Substitutions in a minibinder against an Enterobacteriaceae cytochrome

The target was a cytochrome from Enterobacteriaceae.

Target sequence: MTNETKPLTDFDQMMKDLSAENKPVEFGKYTFYVRPMTVAEYNIHTENDDKLSRDEETIFRCTMNKDGSQMFTNIEQVKLLNVQLRRVLIGNIAHLTLYIDPAVFEKK

Starting binder: SPQDEEFLKMFRKLWELVDTKGVNPEEILERVVMAVSFADEENYEKLKERILPLMNEKNRKEFLERIKKVR

Backbone model:
Amino acid sequence: MTNETKPLTDFDQMMKDLSAENKPVEFGKYTFYVRPMTVAEYNIHTENDDKLSRDEETIFRCTMNKDGSQMFTNIEQVKLLNVQLRRVLIGNIAHLTLYIDPAVFEKK
Amino acid sequence: SPQDEEFLKMFRKLWELVDTKGVNPEEILERVVMAVSFADEENYEKLKERILPLMNEKNRKEFLERIKKVR
Repeated sequence: MTNETKPLTDFDQMMKDLSAENKPVEFGKYTFYVRPMTVAEYNIHTENDDKLSRDEETIFRCTMNKDGSQMFTNIEQVKLLNVQLRRVLIGNIAHLTLYIDPAVFEKK
Repeated sequence: SPQDEEFLKMFRKLWELVDTKGVNPEEILERVVMAVSFADEENYEKLKERILPLMNEKNRKEFLERIKKVR
């Protein structure tokens, strides 16, 4: 019996934990799932001056199915979302990306 | 929105830590600008109005300059 699984590094464990914690977002009777932006995605978002385009791209990348796969396969699907759902999704993605527990800074 | 309330609690505490623990204000300012930039048109002015009092004059001027570029 060969165990080919590598030991998890601190980074690998962090990525596993974060993936398993995709946040459910309720909209009416439907549930969507979102994750925070990665550093690279955050930079792409902040460098795009077109608010509509950058919000749509971020929703496209960060909205997940319950199983963790990407919900949208084509950005045109995001353009079909009603305004309220779009706002709910981007607001939750932003919160996950930007929120930091202030206690982190109290320790060092 | 509930997210806005959580952001406001976070920013109030973080600005306090700038004064007491020497946290780099640039990291907080970037987060504030971006959090406000995600607000919809209806809530943008309300959120801005609630965030401005949390900043000193220098940071407030910088925030207003940056948010103009993003919005």

All structures and changes in binding described here were computed, not measured.

1. T20K ranked about level with the starting design, which remained the incumbent, or best design so far. Neither threonine nor lysine at this site in binder helix 1 made steady contact with the target.

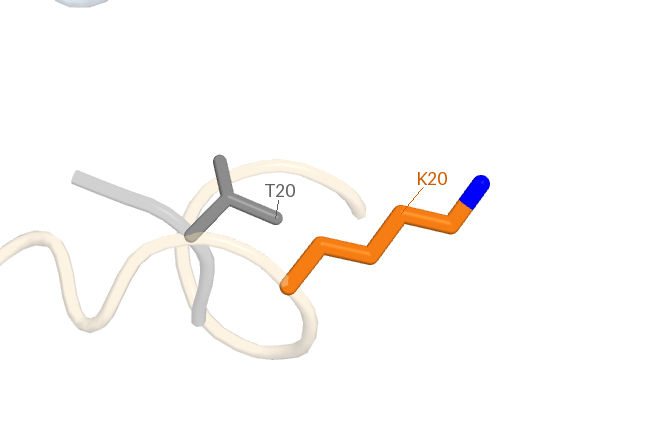
T20K, with the old side chain gray and the new one orange; target residues, blue when shown, are too distant to appear. The close-ups each come from a single predicted structure, whose polar contacts are dashed; the text counts only contacts that most of the models share.

2. Q3P/F7L/R31L/L54I was predicted to impair binding, and the mutant could not be placed reliably on the target. Binder Gln3 had hydrogen-bonded to target Asn92, Phe7 had rested against target His95 and Leu98, and Arg31 had bonded to that leucine's backbone. Binder Leu54 had no steady contact. Proline can disturb a helix, and leucine cannot supply arginine's side-chain hydrogen bond, but no one substitution could be blamed.

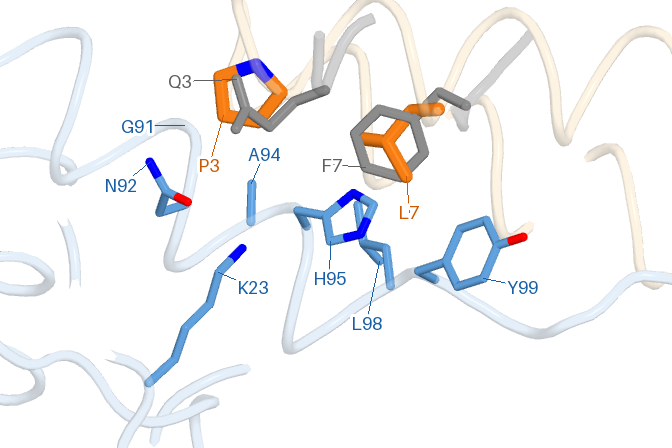
Q3P and F7L near target Asn92, His95 and Leu98.

3. L14Y ranked far lower and gave no dependable bound arrangement. Leu14, in binder helix 1, had nestled against target Pro102 and Phe105. That nonpolar patch may have had little room for a bulky ring tipped with a hydroxyl.

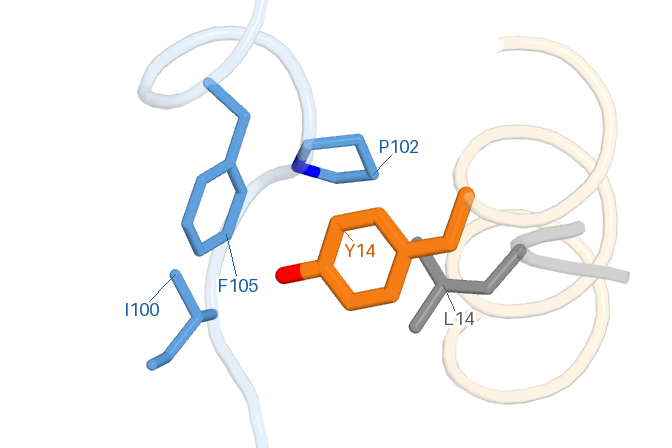
L14Y beside target Ile100, Pro102 and Phe105.

4. V32M was predicted to improve binding and became the incumbent. Neither side chain at this position in binder helix 2 steadily touched the target, so the contacts did not explain the gain. Better packing within the binder was one possibility.

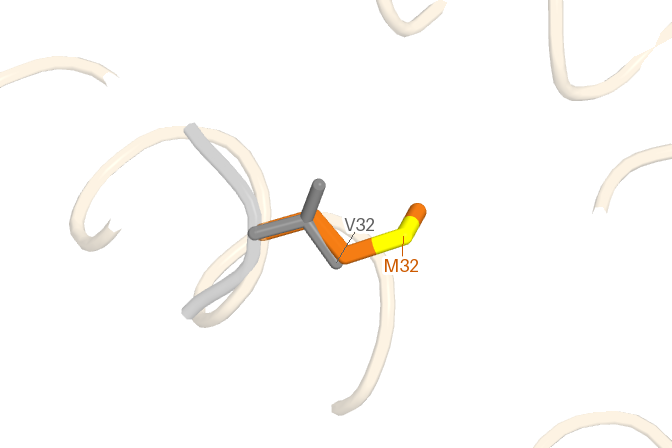
V32M, with no target residue close enough to draw.

5. F38L ranked lower than the incumbent. Phe38, in binder helix 2, had sat among target Met37, His45, Ile90, Ala94 and Leu98, and made a backbone hydrogen bond to target Lys51. Leucine lost that bond and the Leu98 contact while keeping the rest, suggesting that it filled this largely hydrophobic pocket less well.

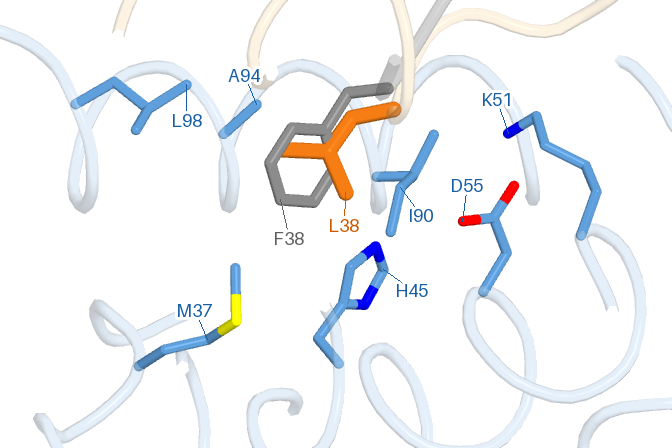
F38L among target Met37, His45, Ile90, Ala94 and Leu98.

6. Q3L/F7L/N24D/R71Q ranked higher, and all four substitutions were carried forward. Binder Leu7 kept phenylalanine's contacts with target His95, Leu98 and Tyr99. At the binder's C-terminus, Gln71 removed a positive charge near target Lys51 and Arg54 and made a backbone hydrogen bond to that lysine. Binder Leu3 gave up glutamine's contacts with target Asn92 and His95, while loop position 24 stayed out of contact. Elsewhere, binder Pro2 met target Gly91 and binder Asp4 bonded to target His95, although binder Ser37, Phe38 and Asp40 lost their links to target Lys51, Leu98 and Arg87, respectively. This mutant alone could not show which substitution helped.

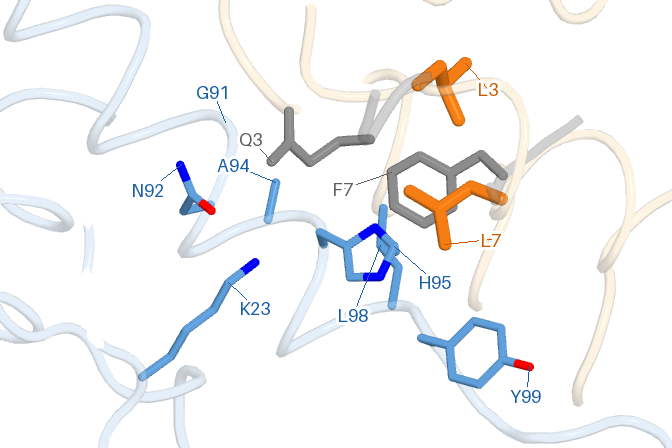
F7L and Q3L near target Asn92, His95, Leu98 and Tyr99.

7. K58E left predicted binding about the same and was not kept. This site in binder helix 4 had no steady target partner with either charge, probably explaining why the reversal mattered so little.

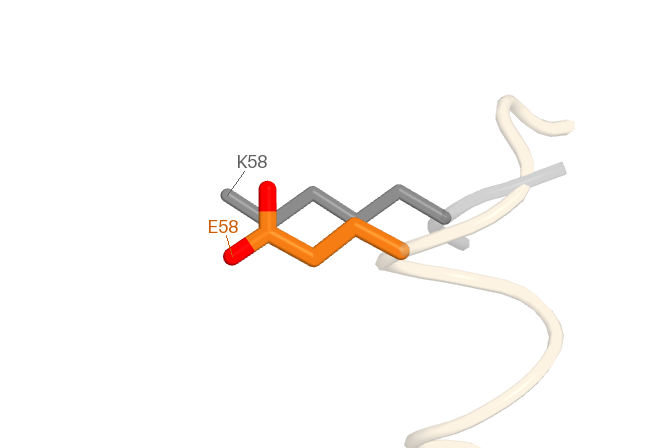
K58E, with no target residue within drawing range.

8. L7M/M10R/E27P/V70I was predicted to impair binding severely, and no reliable complex emerged. Binder Leu7 had lain against target His95, Leu98 and Tyr99, and Met10 against target Tyr99, Ile100 and Pro102. Binder Glu27 had only grazed target Ile100 and Phe105, while Val70 had touched target Thr46 and made a backbone hydrogen bond to target Arg54. A charge at nonpolar position 10 or a proline in helix 2 could have been responsible, but neither was tested alone.

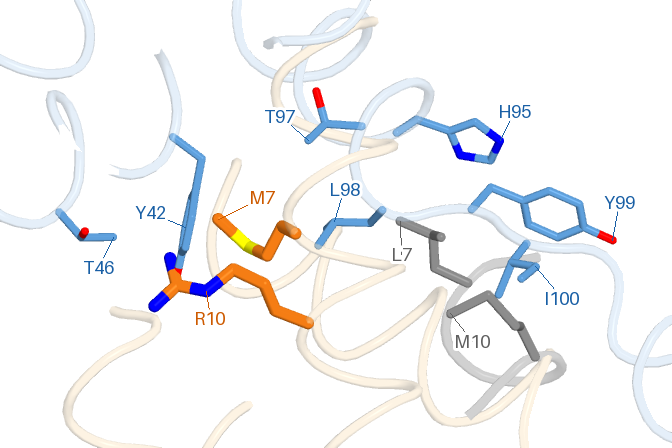
M10R and L7M overlaid on the incumbent's pose, near target His95, Leu98, Tyr99 and Ile100.

9. L14R ranked far lower, with the binder's placement left uncertain. Like tyrosine, arginine was larger and more polar than the leucine that had contacted target Pro102 and Phe105. Both results suggested that this patch suited a compact, nonpolar partner.

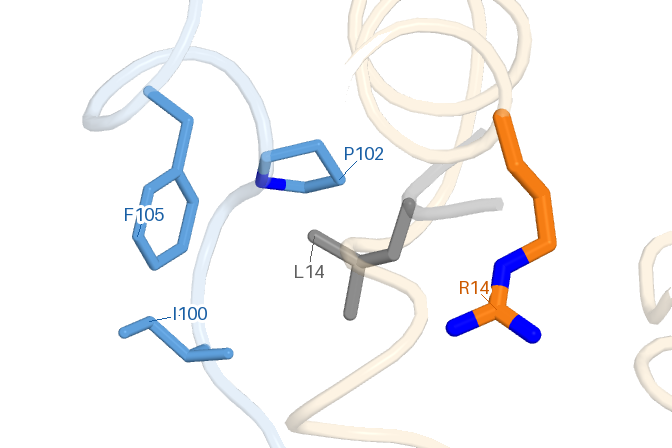
L14R overlaid on the incumbent's pose, beside target Ile100, Pro102 and Phe105.

10. T20K, now on the updated incumbent, again made no clear difference to the ranking and was dropped. Binder position 20 still lacked a steady partner. Binder Pro2 and Ala35 picked up contacts with target Ala94 and Leu98, respectively, without evident benefit.

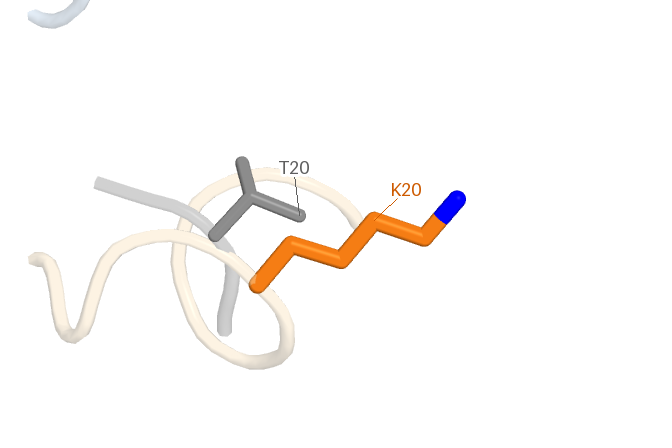
T20K, with no target residue near enough to show.

11. R31F was predicted to impair binding. Arg31, in binder helix 2, had both leaned on target Ile100 and hydrogen-bonded to the backbone of target Leu98. Phenylalanine preserved only the packing, and a new contact between binder Ala35 and target Leu98 apparently did not make up for the bond.

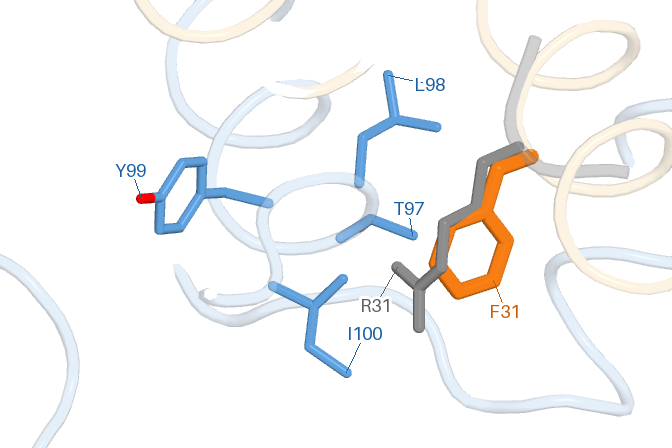
R31F near target Leu98 and Ile100.

12. R31Y also ranked lower. Tyrosine touched target Ile100, but its hydroxyl did not recreate the bond to the target backbone. Binder Ala35 again reached target Leu98, while binder Pro2 and Met10 lost target Gly91 and Pro102, respectively. Both aromatic replacements pointed to the value of arginine's long, flexible hydrogen-bond donor.

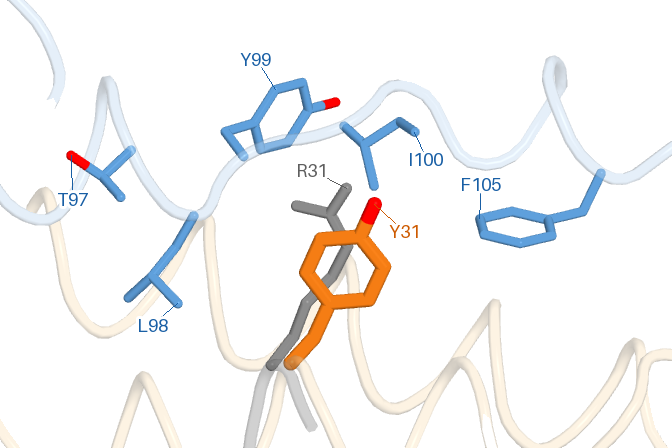
R31Y near target Leu98, Ile100 and Phe105.

13. Q71R ranked about even, so glutamine stayed. The restored arginine lost the backbone hydrogen bond to target Lys51 and made no steady contact. Removing this binder charge therefore seemed unlikely to have driven the gain in mutant 6.

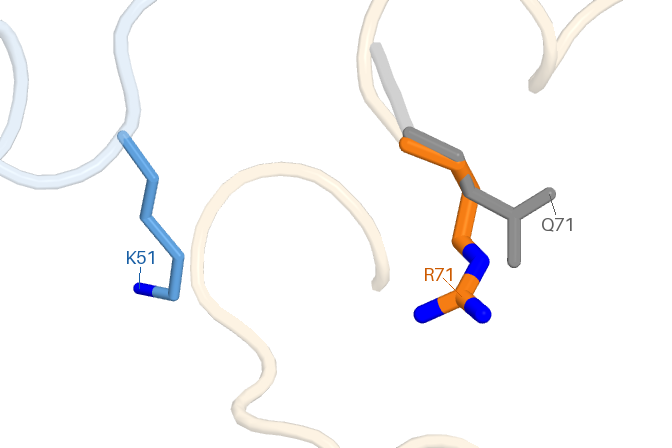
Q71R beside target Lys51.

14. D4M was predicted to improve binding and gave the new incumbent. Asp4, in binder helix 1, had hydrogen-bonded to target His95, whereas methionine found no steady partner. However, neighboring Leu3 now settled against target Asn92 and His95, and binder Pro2 left target Gly91. The benefit may have been indirect, since methionine favors a helix more than aspartate does and could have changed how this end was seated.

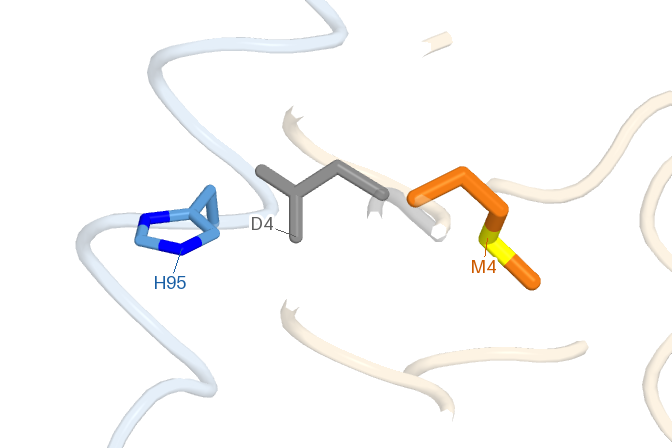
D4M beside target His95.

15. M10F/L17E/R31Q/V70A ranked far lower and yielded no trustworthy placement. Binder Met10 had contacted target Tyr99 and Ile100, and binder Leu17 had contacted target Pro102 and Glu106, where an incoming glutamate might be repelled. The mutant also shortened binder Arg31, which had bonded to target Leu98, and Val70, which had touched target Thr46. Their separate effects could not be untangled.

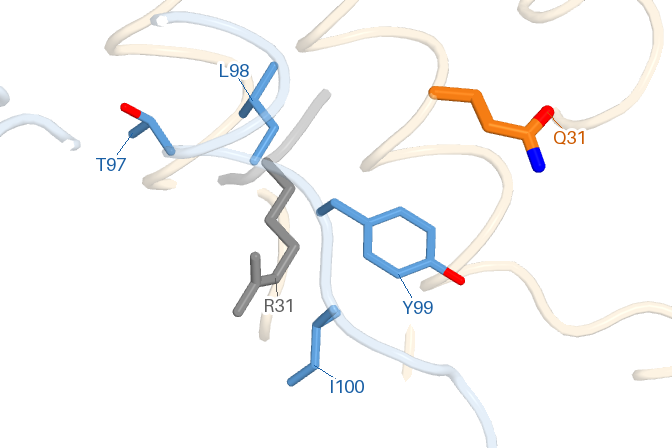
R31Q overlaid on the incumbent's pose, near target Leu98 and Ile100.

16. L7F, a return to the starting residue, was predicted to impair binding greatly. In binder helix 1, the ring kept target His95 and Leu98 but traded Tyr99 for Ala94. Binder Glu6 also lost target Tyr99, and binder Met34 lost target Thr97, although binder Ser37 and Phe38 regained target Lys51 and Leu98, respectively. The larger side chain may have shifted the helix away from Tyr99. This reversal supported a contribution from F7L in mutant 6, though the background now included D4M.

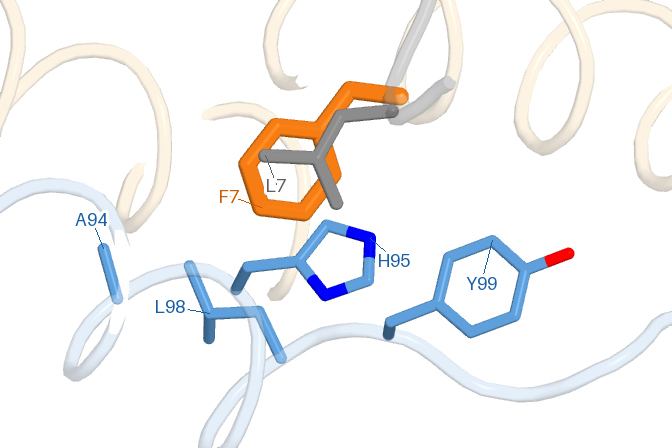
L7F among target Ala94, His95, Leu98 and Tyr99.

17. F38K ranked far lower, leaving no convincing bound structure. Binder Phe38 had been surrounded by target Met37, His45, Thr58, Ile90 and Ala94, with a backbone hydrogen bond to target Lys51. Lysine probably both underfilled this pocket and brought a charge that was costly to bury.

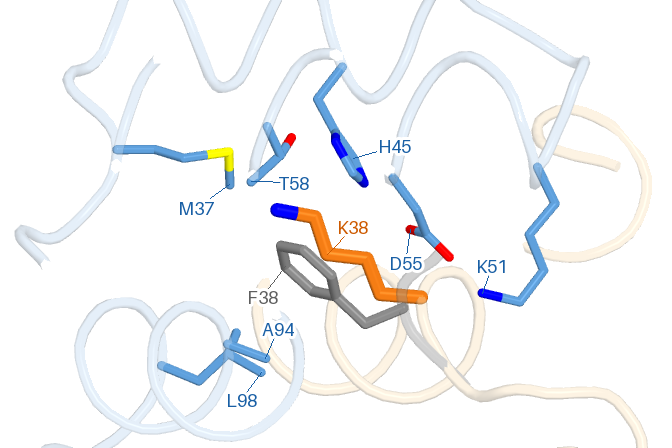
F38K overlaid on the incumbent's pose, among target Met37, His45, Thr58 and Ala94.

The best design was mutant 14, which carried Q3L/D4M/F7L/N24D/V32M/R71Q. It ranked far higher than the start, and its interface was predicted with confidence.

Final binder: SPLMEELLKMFRKLWELVDTKGVDPEEILERMVMAVSFADEENYEKLKERILPLMNEKNRKEFLERIKKVQ

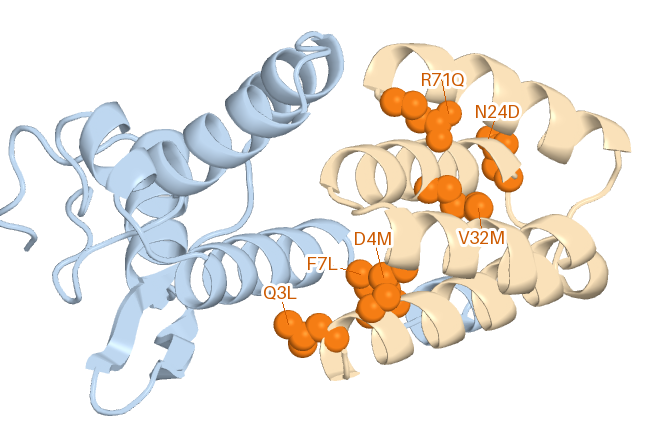
The final complex, with the target pale blue, the binder pale orange and side chains that differ from the start as orange spheres.

Against this target, the predictions favored a nonpolar face on binder helix 1, with Leu3, Leu7, Met10, Leu14 and Leu17 running along the target from Asn92 to Glu106. The clearest preferences were for leucine over phenylalanine at position 7, and for leucine over tyrosine or arginine at position 14. Positions 3, 10 and 17 changed only in combinations, so their requirements were less certain.

On binder helix 2, the predictions favored phenylalanine at position 38, in the pocket around target Met37, His45 and Ile90, and arginine at position 31, reaching the backbone of target Leu98. Methionine was also preferred at binder positions 4 and 32 despite making no steady target contact, while charge changes at 20, 58 and 71 did little. The changes to avoid, by these predictions, were extra bulk at 7 or 14, a positive charge at 14 or 38, a smaller side chain at 38, and loss of the hydrogen bond from 31.